# Fitting an antibody to a fibronectin type III domain

The target is a fibronectin type III domain protein from Archangiaceae: MDNLGPTVAITSPANGSSVFLSTAIQATAADNNAVTQVVFYDGATVIGTDTSAPYSLNWSTLFVSKGQHTLTARATDSAGNVTTSAPVVVTVH

The starting binder is an antibody Fv, with heavy and light variable domains: VH: EVQLVESGGGLIQPGGSLRLSCAASGLTISKNVMHWVRQAPGKGLEWVSVLLHNGNTYYADSVKGRFTISRNNSKNTLYLQMNSLRAEDTAIYYCARDLNTDSVSWGQGTLVTVSS VL: DIQMTQSPSSVSASVGDRVTITCRASQGIDNYLAWYQQKPGKAPQLLIYAASNLQSGVPPRFSGSGSGTDFTLTITSLQPEDFASYYCQQYEQPPPLTFGGGTKVEIK

The two are predicted to dock like this:
């Protein structure tokens, strides 16, 4: 039996948007084996982890470089399967 | 409604220690970047410390080595451990959510007085 | 660290007056400047971010301008609830997030 990994997507902020201050990053994740965590990334850097829905993080842009940042969310299910979301590119001002 | 409530302030002698608490409701401390900001009586605002989601901490030079910011996620509470207190640490201490456009949340503050 | 020099330290004004408060940064901070209002016994509240953007719920009589090193907060028709202290804060180079020394707006 093939166990598919969870589904995961960043729902906010929108791809291509601008952020000026700290902003909420929101994600949805689902699986046939319970989702145990969602980890948020800026590029390769972990910026936070959420273990229960709704999956969100209030991301501080005050401590990151200005310009383009690529956000992803990585969901893990109870079987240990991992899925990475489509990237969301934002511009930090 | 977001509420941040500071406690643990009081009168202490120089060289003493206090731990401030900031209990949160309506927001999850671990999902936010949290700051301590202080204000000496009749004076302006001074940034003290920040705790990031990943556990990284930063401090103003005036408190570095003496103050420690931390949190307890199960209690949804932010802390400031203040050691080797000096008269110049006398201030109202506010906890605050990081600056953002959706909501800006500060507590009401707790007064720390350091005097002999 | 970036120093923020705020002036004046106080101003006496009447209801209906125009009040102008300035902040100067010790080095360029682009538009990474916020303005706060603090009423006696209360925590500060955000008025303006990115030098000129009004926070939600802030009356349009408040405006901000400037970039680089020189910034201005203007209240175009002072109201009784505007008697308070005002602070600028740079957020171009945290840490530290540096505040101006404050301006107390008092009733004449």
């Amino acid at each position: 039996m093939d166990n598919l990994g969870p589904t995961v997507a960043i729902t906010s902020p929108a791809n291509g948007s601008s952020v000026f201050l700290s902003t909420a990053i929101q994600a949805t994740a689902a699986d046939n084996n319970a989702v145990t965590q969602v980890v948020f990334y800026d590029g390769a850097t972990v910026i936070g982890t959420d273990t229960s829905a709704p999956y969100s993080l209030n991301w501080s842009t005050l401590f990151v470089s200005k310009g383009q940042h690529t956000l992803t969310a990585r969901a893990t299910d109870s079987a240990g399967n991992v899925t990475t979301s489509a990237p969301v590119v934002v511009t930090v001002h | 409604e977001v509420q941040l409530v500071e406690s643990g302030g009081g009168l202490i002698q120089p060289g003493g220690s206090l731990r401030l608490s900031c209990a949160a409701s309506g927001l999850t401390i671990s999902k936010n970047v949290m700051h301590w900001v202080r204000q000496a009586p009749g004076k302006g605002l001074e940034w003290v410390s920040v705790l990031l989601h990943n556990g990284n901490t930063y401090y103003a030079d005036s408190v570095k080595g003496r103050f420690t910011i931390s949190r307890n996620n199960s209690k949804n509470t932010l802390y400031l451990q203040m050691n080797s207190l000096r008269a110049e640490d006398t201030a109202i201490y506010y906890c605050a959510r990081d600056l953002n456009t959706d909501s800006v949340s500060w507590g009401q503050g707790t007064l720390v007085t350091v005097s002999s | 660290d970036i120093q923020m020099t705020q002036s004046p330290s106080s101003v006496s004004a009447s209801v209906g007056d125009r009040v102008t408060i300035t902040c100067r940064a010790s080095q360029g901070i682009d538009n990474y400047l916020a303005w706060y209002q603090q009423k006696p016994g209360k925590a500060p509240q955000l008025l303006i971010y990115a030098a000129s953007n009004l926070q939600s719920g802030v009356p349009p009589r408040f405006s901000g301008s400037g970039s680089g090193t020189d910034f201005t907060l203007t209240i175009t028709s002072l109201q009784p609830e505007d008697f308070a202290s005002y602070y600028c804060q740079q957020y171009e180079q945290p840490p530290p997030l540096t505040f101006g020394g404050g301006t107390k707006v008092e009733i004449k």

Residues are numbered sequentially along each chain, not by an antibody numbering scheme. Every structure and binding outcome here comes from computational prediction rather than measurement.

The site combines strands, including target residues 45–48, D50 and 56–58, with loops that carry the hydrophobic F20, L21, L62 and F63 and the polar S22, S60 and K66. In the starting model, the heavy chain meets both strands and loops, while the light chain rests on the loops. Each trial mutates the working design, meaning the best so far, and is compared with it.

## The heavy chain's polar contacts

Q: Is heavy-chain N32L better, worse or a tie?

A: Worse, by prediction. In CDR-H1, N32 hydrogen-bonds to target N58. Leucine is similar in size but has no amide to make that bond, which may explain the loss. The mutant cannot be placed reliably on the target, so its contacts are unknown. N32 stays.

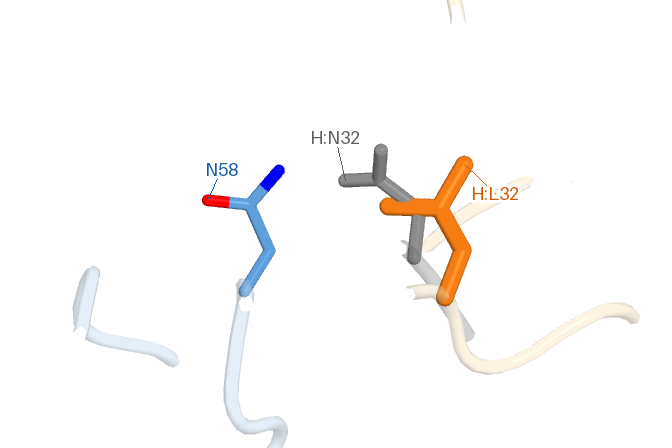
Heavy-chain N32L beside target N58, with the old side chain in gray, the new one in orange and the target in blue. The close-ups each come from a single predicted structure, whose polar contacts are dashed; some don't hold up in repeat predictions, and the text doesn't count them.

Q: Would heavy-chain D98N hurt the binder's grip on the target?

A: Yes, it is predicted to weaken binding. D98, in CDR-H3, hydrogen-bonds to target S22 and S60 and lies against S22 and L62. Asparagine keeps the shape but removes the charge and turns an acceptor into a donor, perhaps a poorer match for the serine hydroxyls. The mutant complex is too uncertain to check this, and D98 stays.

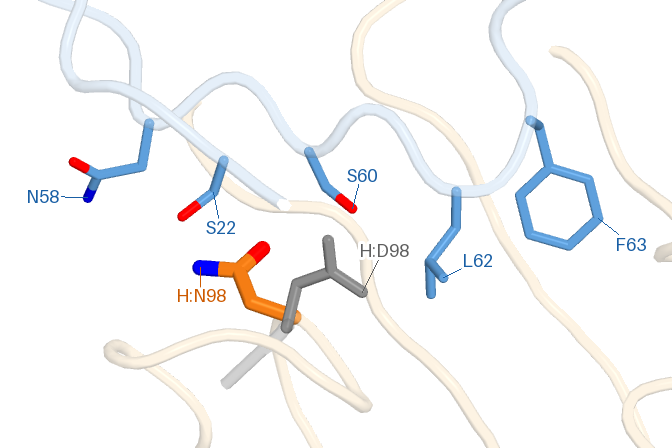
Heavy-chain D98N with target S22, N58, S60, L62 and F63.

Q: Is binding diminished in the heavy-chain K31Y variant?

A: Yes, modelled binding is diminished. K31 in CDR-H1 forms a salt bridge with target D50, hydrogen-bonds to the backbone of P54 and pairs backbone to backbone with N58. Tyrosine only grazes target D50, L57 and N58, and light-chain P94 loses its contact with target L62. A flexible, positive side chain seems to suit this acidic spot, so lysine is kept.

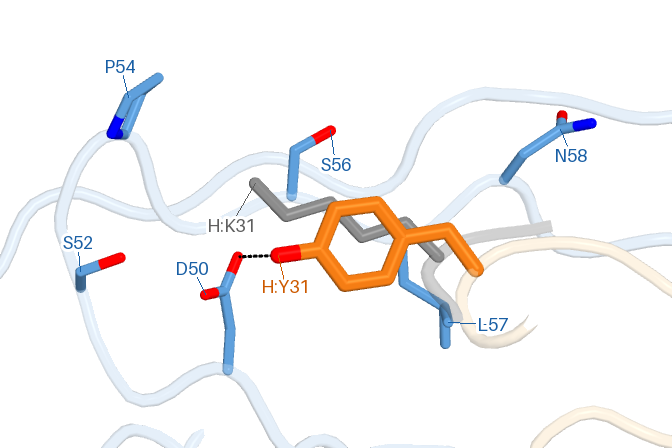
Heavy-chain K31Y near target D50, P54, L57 and N58.

## Around the target's hydrophobic loops

Q: Could light-chain Y91L give the binder a tighter hold?

A: Yes, a tighter hold is predicted. Y91 in CDR-L3 sits against target L21 and L62, whereas leucine touches only L62. The smaller aliphatic side chain may fit more comfortably beside the target's leucines, though the contacts alone do not explain the gain. Y91L enters the working design.

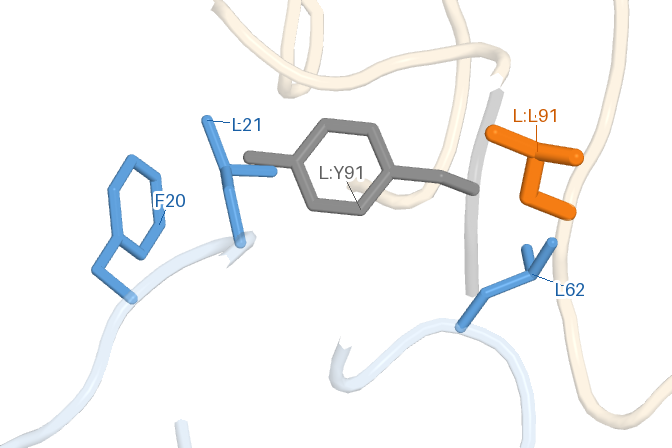
Light-chain Y91L with target F20, L21 and L62.

Q: Is the binder improved by heavy-chain D102E?

A: It appears not; predicted binding is about the same. The mutation lengthens an acidic CDR-H3 side chain by one carbon. Neither version has a lasting contact with the target, so there is probably little to gain or lose. D102 stays.

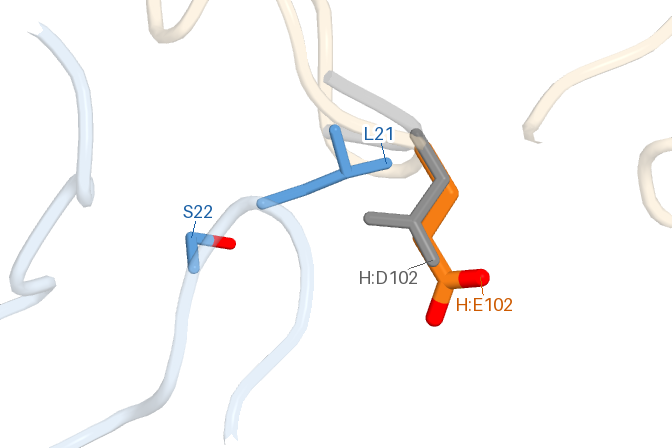
Heavy-chain D102E with target L21 and S22.

Q: How does light-chain D30W rate: better, worse or a tie?

A: It is computed to be worse, and is dropped. A small acid in CDR-L1 becomes a large aromatic, but neither engages the target steadily. Direct contacts do not explain this result.

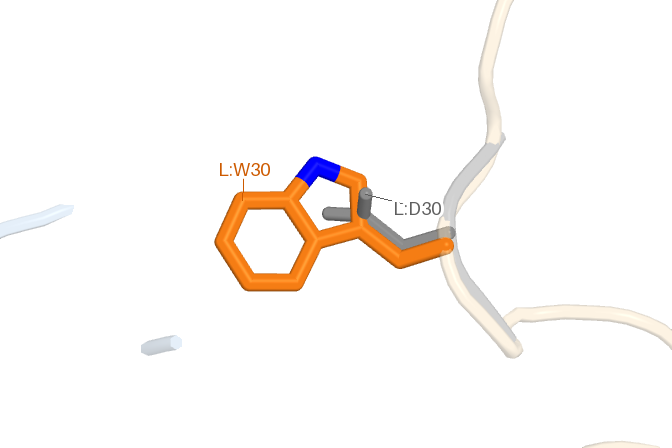
Light-chain D30W, with the old binder laid onto the new pose and no target residue near enough to draw.

Q: Would light-chain P95W hurt the binder's grip?

A: Yes, predicted binding is far weaker. In the working design, P95 of CDR-L3 just brushes target F63. Tryptophan presses against F63, but other contacts disappear: heavy-chain V50 with target F63, heavy-chain N54 with target I47, and light-chain P94 with target L62.

The bulky ring probably crowds a patch that both chains share, and removing proline may also reshape the loop. A closer local contact can come at the expense of the wider interface. P95 stays.

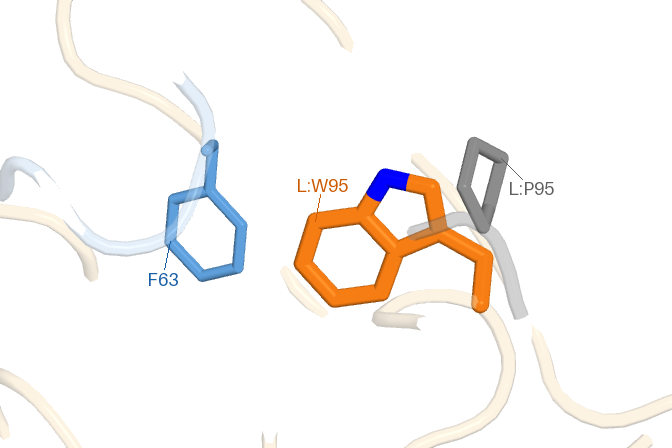
Light-chain P95W beside target F63.

Q: Is binding diminished when heavy-chain D98G and light-chain A50P are combined?

A: Yes, the prediction is for diminished binding. In this working design, heavy-chain D98 hydrogen-bonds to target N58, and light-chain A50 in CDR-L2 rests on target F20. Neither replacement keeps a steady contact, and heavy-chain T101 comes away from target L21. Glycine loosens a backbone and proline restricts it, so either could disturb its loop. The trial cannot separate them, and both are dropped.

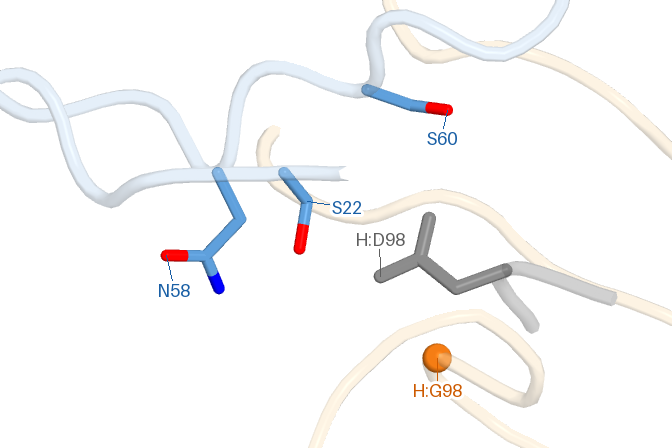
Heavy-chain D98G with target S22, N58 and S60.

## CDR-H2 and the target's strands

Q: Could heavy-chain H53W tighten the hold?

A: No, the modelled hold is looser. H53 hydrogen-bonds to the backbone of target I47 and N58 and leans on L57 and W59. Tryptophan keeps the N58 bond and spreads across target I47, L57, W59 and S60. However, the I47 backbone bond goes, as does the packing of heavy-chain N54 against I47. The added surface apparently fails to make up for this, and the mutation is dropped.

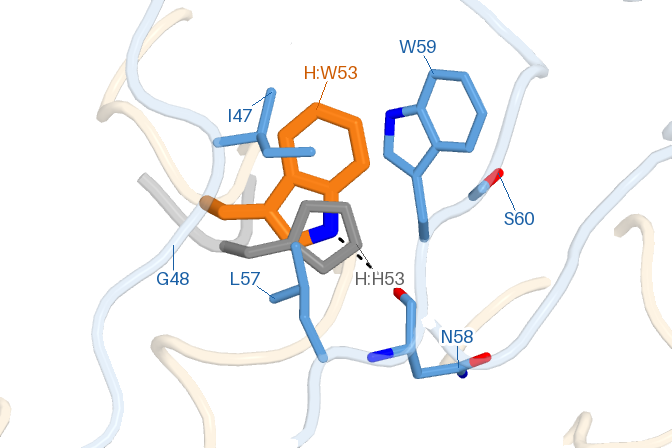
Heavy-chain H53W among target I47, L57, N58, W59 and S60.

Q: Is the binder improved by heavy-chain H53T?

A: It appears so, judging by the prediction. Of histidine's contacts, threonine keeps only the hydrogen bond to the target I47 backbone, while heavy-chain K31 gains packing against target L57. Taken with the tryptophan result, this suggests that a small polar residue suits the position, bonding to the strand while leaving room for its neighbours. H53T joins the working design.

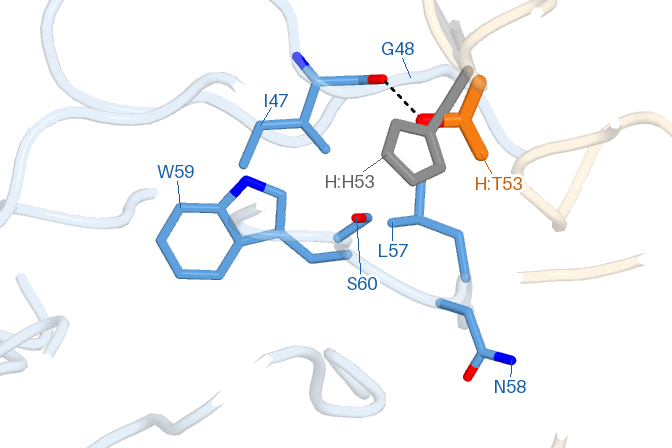
Heavy-chain H53T among target I47, L57, N58, W59 and S60.

## Near target S60 and K66

Q: Better, worse or a tie: heavy-chain V33A together with light-chain N31D?

A: Better, as computed. In CDR-H1, V33 rests against target S60, which the shorter alanine hardly reaches. In CDR-L1, N31 skims target F20, and aspartate skims both F20 and H93. Alanine might relieve crowding, or the new negative charge might suit its surroundings, but these faint contacts settle little and neither mutation is tested alone. Both are carried forward.

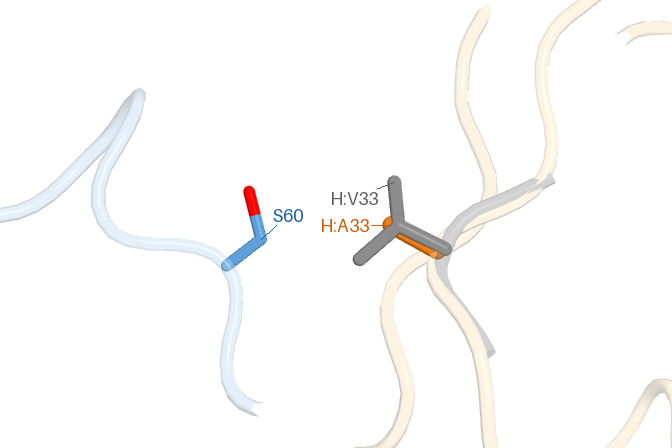
Heavy-chain V33A beside target S60.

Q: Would light-chain E92Y hurt the grip?

A: No, binding is expected to hold steady. E92 in CDR-L3 forms a salt bridge with target K66, and tyrosine lies against the same residue instead. Lysine offers both a charged tip and a hydrocarbon stem, so one interaction may stand in for the other. The working design keeps E92.

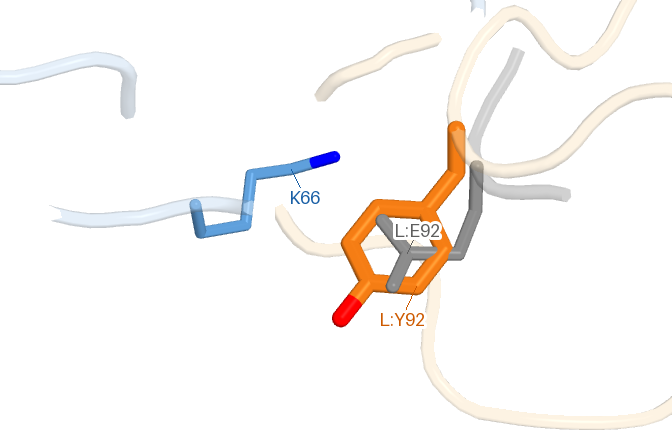
Light-chain E92Y beside target K66.

## CDR-H3 and the target's S22 loop

Q: Is binding diminished by heavy-chain D102G?

A: No, modelled binding is essentially undiminished. D102 now has a glancing contact with target L21, and glycine has no steady partner. Heavy-chain N54 also loses its packing with target V46, and heavy-chain N100 with target L62, at no evident cost. As with glutamate, the position seems tolerant. D102 stays.

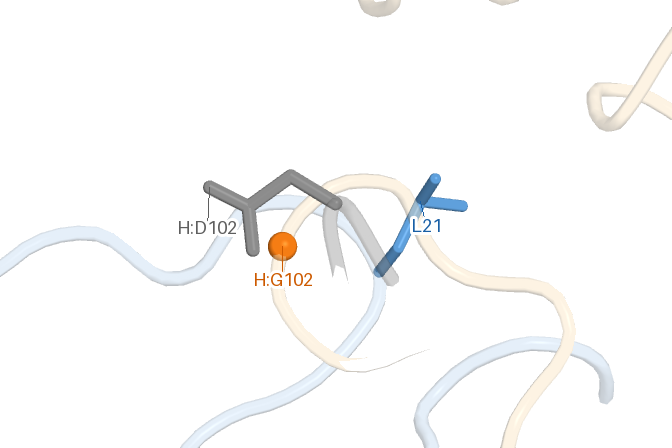
Heavy-chain D102G near target L21.

Q: Could heavy-chain D98L and L99T together give a tighter hold?

A: No, the predicted hold stays similar. D98 now hydrogen-bonds to target S22, and leucine gives up that bond without finding another contact. Next door, L99 has no steady contact in the working design, while threonine lightly touches target L21 and S22. A tie could mean two neutral changes or one offsetting the other. The pair is not adopted.

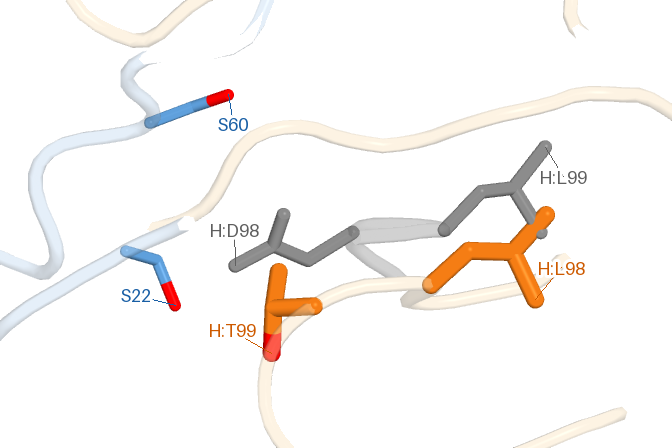
Heavy-chain D98L and L99T with target S22 and S60.

Q: Is the binder improved by heavy-chain D98L alone?

A: It appears not; predicted binding worsens. The hydrogen bond to target S22 goes, along with the contact between heavy-chain N100 and target L62. The double mutant shares both losses, so T99 seems to compensate there, perhaps by restoring a polar group near S22. D98 stays.

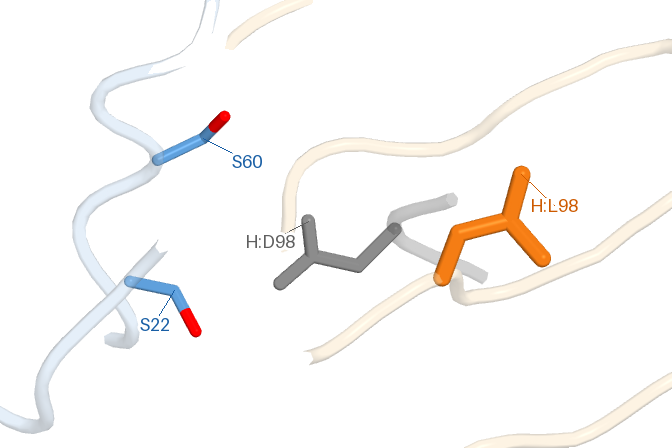
Heavy-chain D98L with target S22 and S60.

Q: Is heavy-chain L99T alone better, worse or a tie?

A: A predicted tie. Unlike leucine in the working design, threonine hydrogen-bonds to target S22, though through its backbone. Heavy-chain D98 switches its bond from target S22 to S60, and heavy-chain N100 leaves target L62. The loop seems to trade contacts without a net gain, so L99 stays.

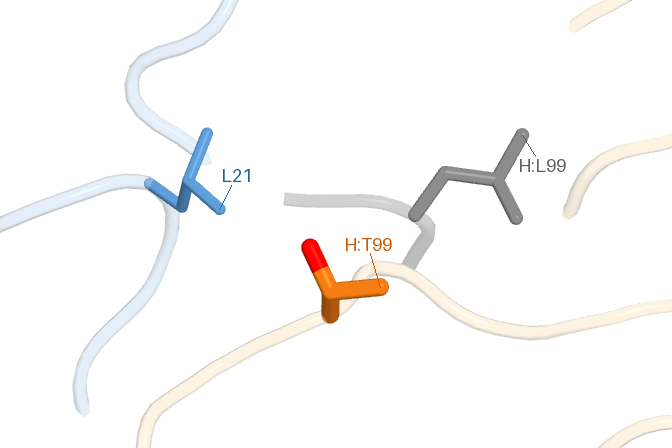
Heavy-chain L99T near target L21, with the old binder laid onto the new pose.

Q: Would heavy-chain V104A hurt the binder's grip?

A: No, computed binding holds steady. Neither valine nor the smaller alanine makes a lasting target contact from this end of CDR-H3. Heavy-chain D98 loses its bond to target S22, and heavy-chain N100 its contact with target L62. That both can go in a tie suggests those losses alone do not explain the D98L result. V104 stays.

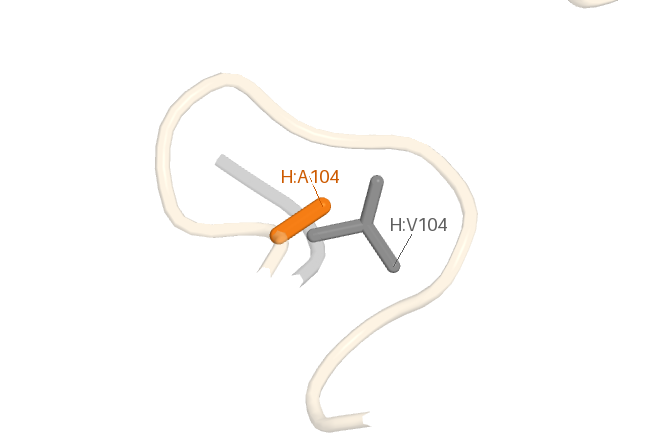
Heavy-chain V104A, with no target residue near enough to draw.

## The whole interface

The best design overall has this sequence: VH: EVQLVESGGGLIQPGGSLRLSCAASGLTISKNAMHWVRQAPGKGLEWVSVLLTNGNTYYADSVKGRFTISRNNSKNTLYLQMNSLRAEDTAIYYCARDLNTDSVSWGQGTLVTVSS VL: DIQMTQSPSSVSASVGDRVTITCRASQGIDDYLAWYQQKPGKAPQLLIYAASNLQSGVPPRFSGSGSGTDFTLTITSLQPEDFASYYCQQLEQPPPLTFGGGTKVEIK

It carries heavy-chain V33A and H53T and light-chain N31D and Y91L. It is predicted to bind far better than the starting design, and its interface is modelled with confidence.

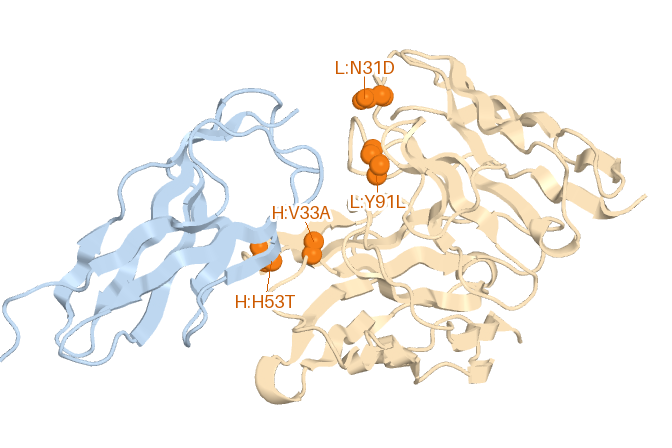
The final complex, with the target in pale blue, the binder in pale orange and the side chains that differ from the start as orange spheres.

Along the target's strands, the predictions favor polar partners. Heavy-chain K31 supplies a positive charge for target D50, and heavy-chain N32 an amide for target N58. Heavy-chain T53 and N54, both small, hydrogen-bond to the target backbone at V46 and I47. At target S22, heavy-chain D98 and N100 provide the hydrogen bonds. Aspartate is the favored residue at 98 even though its partners shift, and replacing it is tolerated only alongside L99T.

On the hydrophobic loops, the models favor nonpolar packing shared between the chains. Heavy-chain V50, L52 and Y58 and light-chain P94 and P95 surround target F63, while light-chain L91, P94 and L97 meet target L62. Light-chain Y32 and A50 cover target F20, and light-chain Y49 covers target L21. Target K66 accepts either glutamate or tyrosine at light-chain 92.

The main thing the predictions disfavor is added aromatic bulk: tryptophan at heavy-chain 53 or light-chain 30, tyrosine at heavy-chain 31 and, above all, tryptophan at light-chain 95. They favor keeping the polar anchors and choosing compact side chains at heavy-chain 53 and light-chain 91, even when those touch less of the target.